Substitutions in an antibody Fv against an ACT domain-containing protein

The target is an ACT domain-containing protein from Parapontixanthobacter aurantiacus: MIAEMAPVLSRTHYVFAETKDDRLLTRAFDQAFAVIREDEATTLVLPIVGAGKLGIDTKELVEFARIILSVHSDLEGVGLTAAVSTELARCGIACNVIAASRHDHIFVPACAAEEAVERLEQLAKDWGRD

The starting Fv, numbered sequentially along each chain, is: VH: QVQLVQSGAEVKKPGASVKVSCKASGYNFTGFQMHWVRQAPGQGLEWMGYIKPFSGKAEYNQKFKDRVTMTRDTSTSTVYMELSSLRSEDTAVYYCARLDYSDGGFDYWGQGTLVTVSS VL: DVVMTQSPLSLPVTLGQPASISCRSSQSVVDSEGNTYLHWFQQRPGQSPRRLIYKVSNRDSGVPDRFSGSGSGTDFTLKISRVEAEDVGVYYCSQDVNYRATFGGGTKVEIK

All structures and effects described here come from computation, not from experiment.

What does heavy-chain G31D, in CDR-H1, do to the starting design? It makes a much poorer predicted binder, and the parent stays. Gly31 only grazes target Cys111 and Glu114, and the variant cannot be placed reliably on the target. Aspartate adds bulk where there was no side chain and brings a negative charge near Glu114, so crowding or repulsion could be responsible.

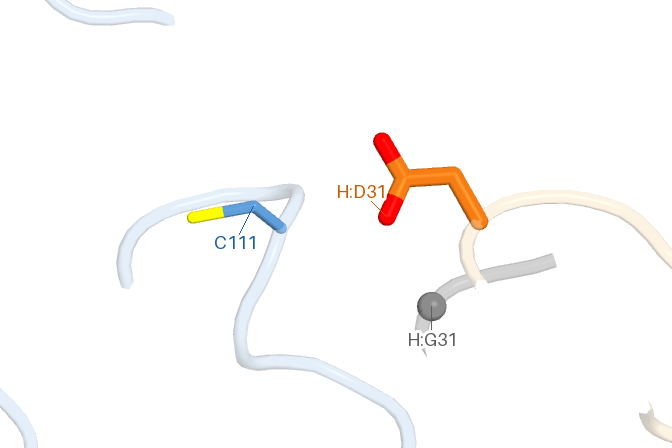
Heavy-chain G31D is shown beside target Cys111, with the old residue gray, the new one orange and the target's residues blue, as in all close-ups. In every panel, a dashed line is a polar contact in that particular model; the text counts only contacts that most of the models share.

How does light-chain Y37K, in CDR-L1, compare with the parent? The predicted effect is strongly negative, and the substitution is dropped. Tyr37 lies against target Arg11, whereas the lysine variant has no dependable modelled arrangement. An aromatic ring is a good partner for arginine's flat guanidinium group, and lysine probably replaces that pairing with repulsion between positive charges.

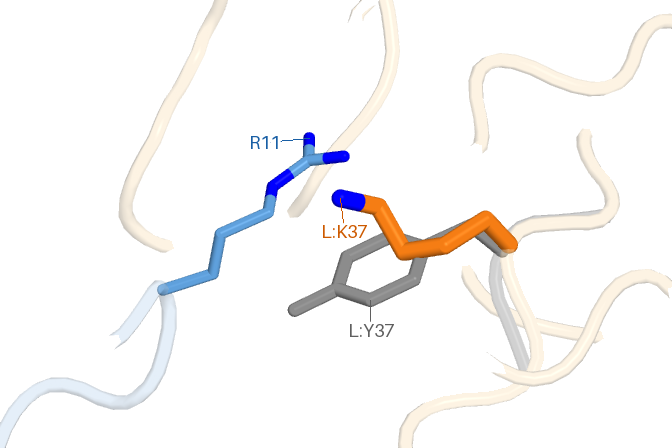
Light-chain Y37K is laid onto the parent's pose beside target Arg11.

What follows from shortening an acidic CDR-L1 side chain with light-chain E33D? This is computed to be highly unfavorable, so glutamate remains. Glu33 hydrogen-bonds to target Ser10 and Thr12 and forms a salt bridge with target Arg66. No trustworthy structure emerges with aspartate. Since the charge is the same, the likely problem is reach: one methylene less may leave the carboxylate short of its partners.

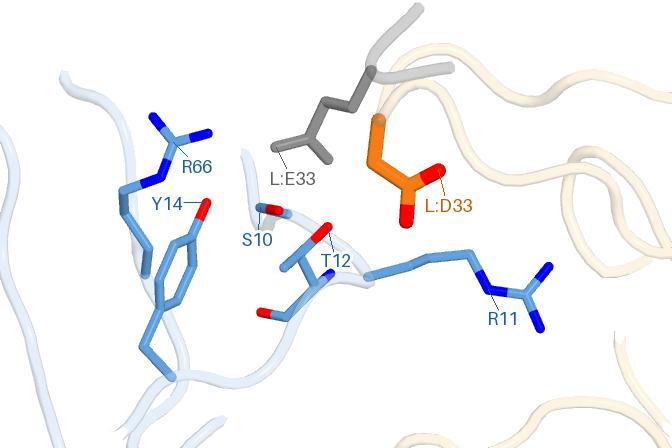
Light-chain E33D is overlaid on the parent's pose with target Ser10, Arg11, Thr12, Tyr14 and Arg66.

What is the effect of heavy-chain Y101S, in CDR-H3? The variant is a better predicted binder and becomes the parent. Tyr101 rests against target Leu9 and Arg11, and its backbone hydrogen-bonds to Arg11. Serine gives up that packing, and its backbone bonds to target His13 instead. Lost packing does not explain a gain, but the loop may settle more easily without a bulky ring.

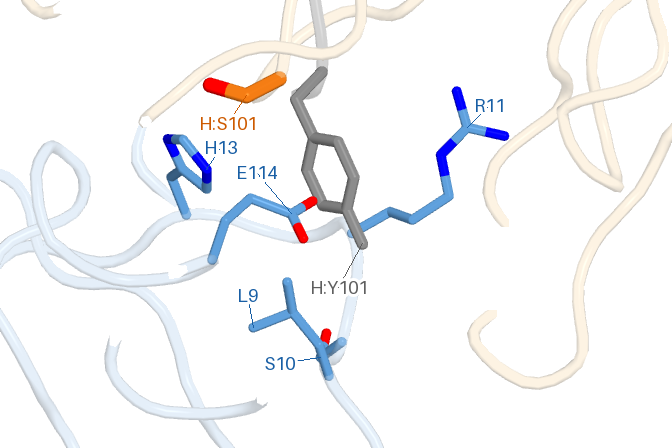
Heavy-chain Y101S is shown with target Leu9, Ser10, Arg11, His13 and Glu114.

How does the new parent respond to heavy-chain G104D + light-chain Y99I, in CDR-H3 and CDR-L3? The pair is predicted to destabilize the complex greatly and is not kept. In the parent, Gly104 brushes target Arg11 and Tyr99 packs against it, but the variant's position is uncertain. Aspartate might crowd the space around the arginine, and isoleucine lacks tyrosine's flat face. This step cannot separate the two effects.

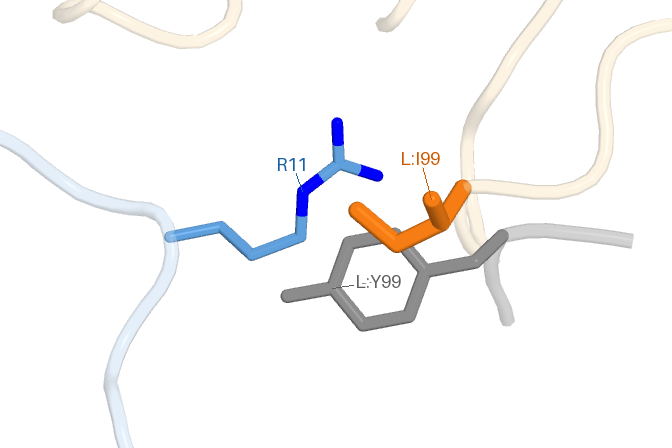
Light-chain Y99I is shown beside target Arg11.

What comes of heavy-chain S102D + light-chain E33S, in CDR-H3 and CDR-L1? The result is a far poorer predicted binder, leaving the parent in place. Ser102 sits against target His13, while Glu33 now hydrogen-bonds to target Ser10 and Tyr14 and still pairs with Arg66. The variant gives no reliable contacts to compare. Serine cannot make that salt bridge, which may account for the loss, though the new charge at heavy-chain 102 could also contribute.

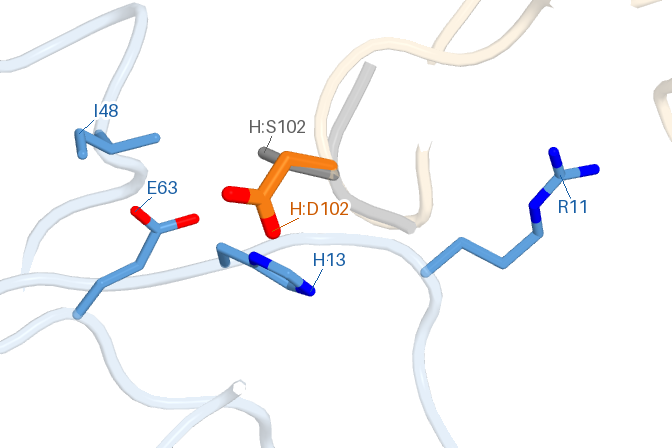
Heavy-chain S102D is laid onto the parent's pose with target Arg11, His13, Ile48 and Glu63.

How do heavy-chain S55D + G104R, in CDR-H2 and CDR-H3, fare together? Their predicted effect is strongly negative, and both are discarded. Ser55 lies against target Glu118, and Gly104 lightly touches target Arg11. The variant has no well-defined placement, but each substitution would put a larger side chain beside a like charge. Either mismatch, or simply the added bulk, could be the cause.

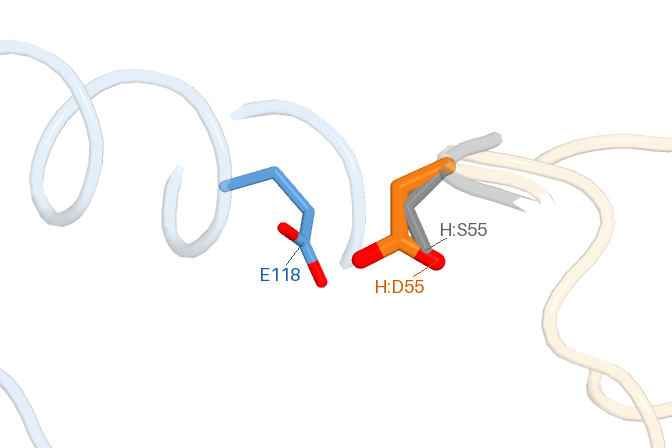
Heavy-chain S55D is overlaid on the parent's pose beside target Glu118.

What happens with heavy-chain N28R, in CDR-H1? It is predicted to stabilize the complex greatly and joins Y101S in the parent. Asn28 hydrogen-bonds to the backbone of target Cys111. Arginine instead reaches the backbone of target Cys91, lies along Ile93 and Ala112, and forms a salt bridge with Glu115. Its long aliphatic stem and charged tip seem well matched to a nonpolar patch beside an acid.

The contacts also shift elsewhere. Heavy-chain Thr30 gains packing and hydrogen bonds with target Glu115, including one between the backbones. Target Glu118 loses its packing with heavy-chain Ser55 and its salt bridge with heavy-chain Lys57, a cost the gains apparently outweigh.

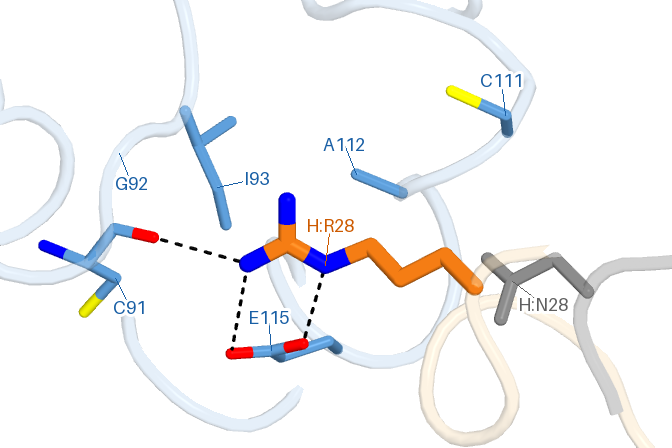
Heavy-chain N28R is shown with target Cys91, Gly92, Ile93, Cys111, Ala112 and Glu115.

Where does heavy-chain A58T + light-chain Y37F, in CDR-H2 and CDR-L1, leave the design? The combination is computed to be favorable, and both substitutions are carried forward. In the parent, Tyr37 both packs against target Arg11 and hydrogen-bonds to its backbone. Phenylalanine keeps only the packing, which suggests, together with Y37K, that the ring matters more than the hydroxyl. Neither alanine nor threonine at heavy-chain 58 makes a lasting target contact, although neighboring Lys57 gains a salt bridge with target Glu121. The benefit cannot be assigned to either substitution alone.

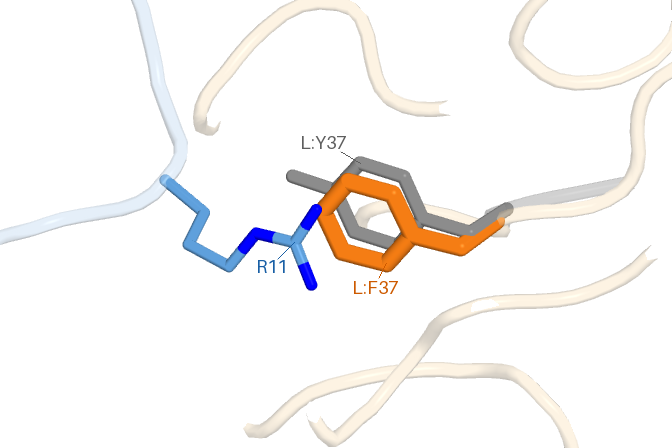
Light-chain Y37F is shown beside target Arg11.

What do heavy-chain S101I + D103E, both in CDR-H3, do to this parent? The predicted effect is about neutral, so the parent is retained. The backbone of Ser101 now hydrogen-bonds to target Arg11. Isoleucine preserves that bond and adds packing against target Leu9, Arg11 and Glu114, while neither acid at position 103 engages the target steadily. Extra contact thus need not bring a gain, perhaps because this nonpolar side chain partly covers charged groups.

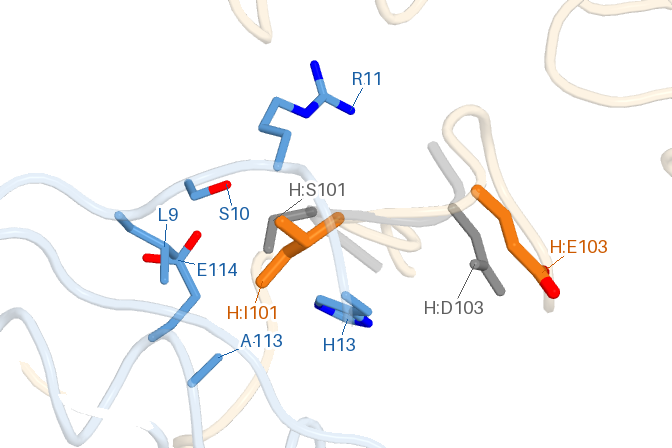
Heavy-chain S101I + D103E are shown with target Leu9, Ser10, Arg11, His13, Ala113 and Glu114.

How does a neutral amide perform in CDR-L1, through light-chain E33N? It gives a poorer predicted binder and is set aside. In the current parent, Glu33 hydrogen-bonds to target Ser10 and the Arg11 backbone and forms its salt bridge with Arg66. Asparagine merely skims Ser10 and Arg11. It is both shorter and uncharged, and since aspartate also fares badly, the site appears to need glutamate's length and not just a negative charge.

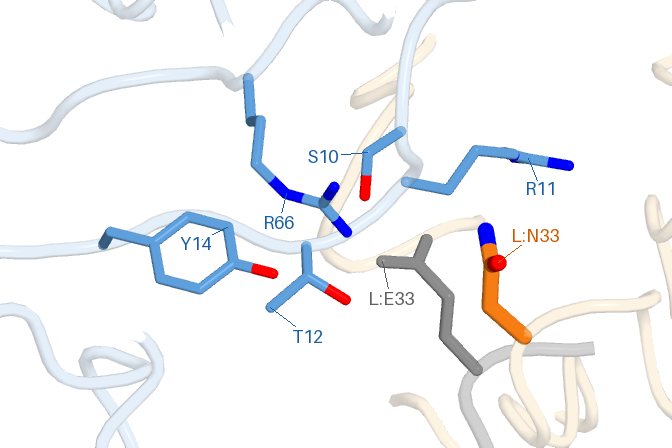
Light-chain E33N is shown with target Ser10, Arg11, Thr12, Tyr14 and Arg66.

What does an added methyl group do in CDR-H3, through heavy-chain S101T? Predicted binding is essentially unchanged, and serine stays. Both residues hydrogen-bond to target Arg11 through their backbone. A main-chain contact can survive a change of side chain, which may be why serine, threonine and isoleucine are all accommodated, even though the larger tyrosine does less well.

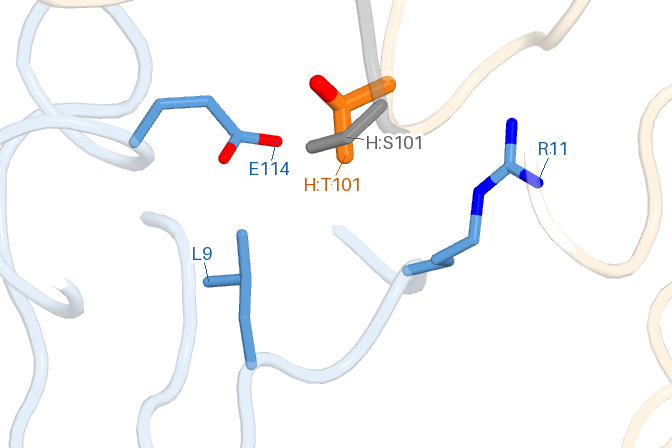
Heavy-chain S101T is shown with target Leu9, Arg11 and Glu114.

What results from removing a CDR-H3 charge with heavy-chain D100A? The substitution is computed to be roughly neutral and is not adopted. Asp100 has only glancing contact with target Arg11 and His13, and alanine retains a faint touch on Arg11. Heavy-chain Asp103 also comes close to the like-charged target Glu63, with no evident net penalty. The carboxylate at position 100 seems to contribute little to this interface.

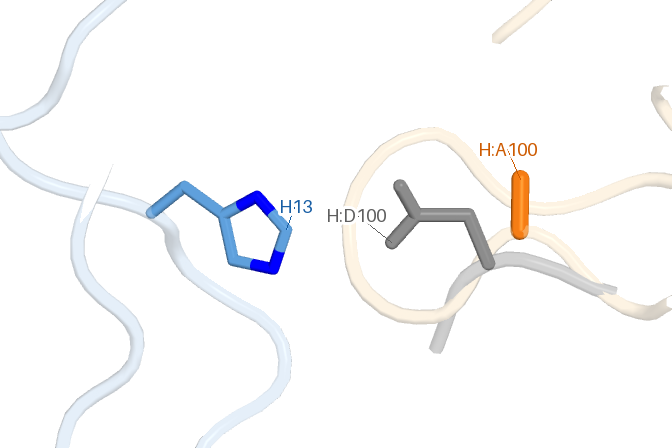
Heavy-chain D100A is shown beside target His13.

How does heavy-chain S55P, in CDR-H2, affect the complex? It is predicted to destabilize it severely, so the parent stands. Ser55 now makes both backbone and side-chain hydrogen bonds to target Glu118. Proline, with neither an amide hydrogen nor a hydroxyl, only rests against that residue. Heavy-chain Gly31 also loses its backbone bond to target Glu114, and heavy-chain Lys57 loses its salt bridge with target Glu121 while moving away from the like-charged Lys125. These wider changes suggest that the rigid ring disturbs how both loops sit.

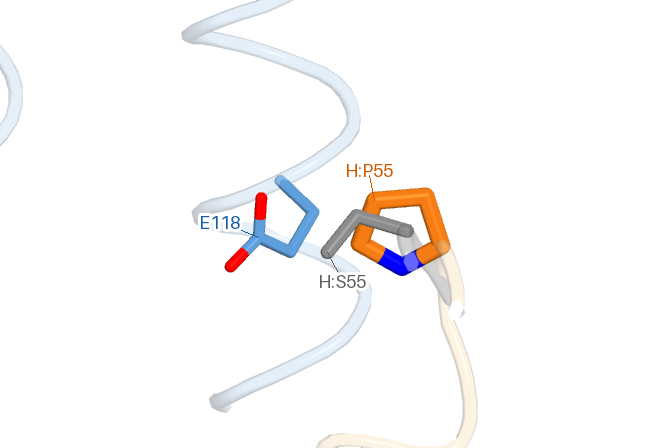
Heavy-chain S55P is shown beside target Glu118.

The best design overall combines heavy-chain N28R + A58T + Y101S with light-chain Y37F. It is a far better predicted binder than the starting Fv, and its interface is modelled with confidence.

Its sequence is: VH: QVQLVQSGAEVKKPGASVKVSCKASGYRFTGFQMHWVRQAPGQGLEWMGYIKPFSGKTEYNQKFKDRVTMTRDTSTSTVYMELSSLRSEDTAVYYCARLDSSDGGFDYWGQGTLVTVSS VL: DVVMTQSPLSLPVTLGQPASISCRSSQSVVDSEGNTFLHWFQQRPGQSPRRLIYKVSNRDSGVPDRFSGSGSGTDFTLKISRVEAEDVGVYYCSQDVNYRATFGGGTKVEIK

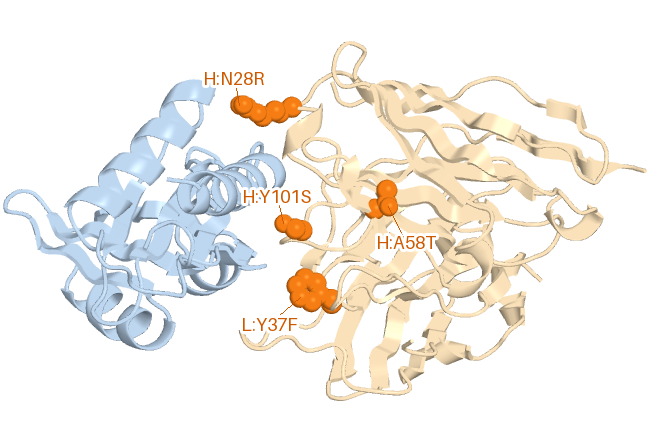
The whole final complex is shown with the target pale blue, the binder pale orange and the side chains that differ from the start as orange spheres.

What, then, does this target want from a binder? Around target Arg11, the predictions favor aromatic rings at light-chain 37 and probably 99, alongside the salt bridge from light-chain Asp96, which no step varies. They favor glutamate at light-chain 33, long enough to reach target Ser10 and Arg66. In CDR-H3, they favor a modest side chain such as serine or threonine at heavy-chain 101. Heavy-chain Ser102 and Gly104 look worth keeping, although the evidence comes only from paired substitutions.

Along the acidic target helix bearing Glu114, Glu115, Glu118 and Glu121, the predictions favor positive charges and hydrogen-bond donors. Arginine at heavy-chain 28 is the clearest case, accompanied in the model by heavy-chain Thr30, Gln33, Ser55 and Lys57, with Gly31 making a backbone bond and Phe54 supplying packing. The changes to avoid, by these predictions, are new acids facing that helix, positive charges replacing the residues that flank target Arg11, a shorter side chain at light-chain 33, and proline at heavy-chain 55.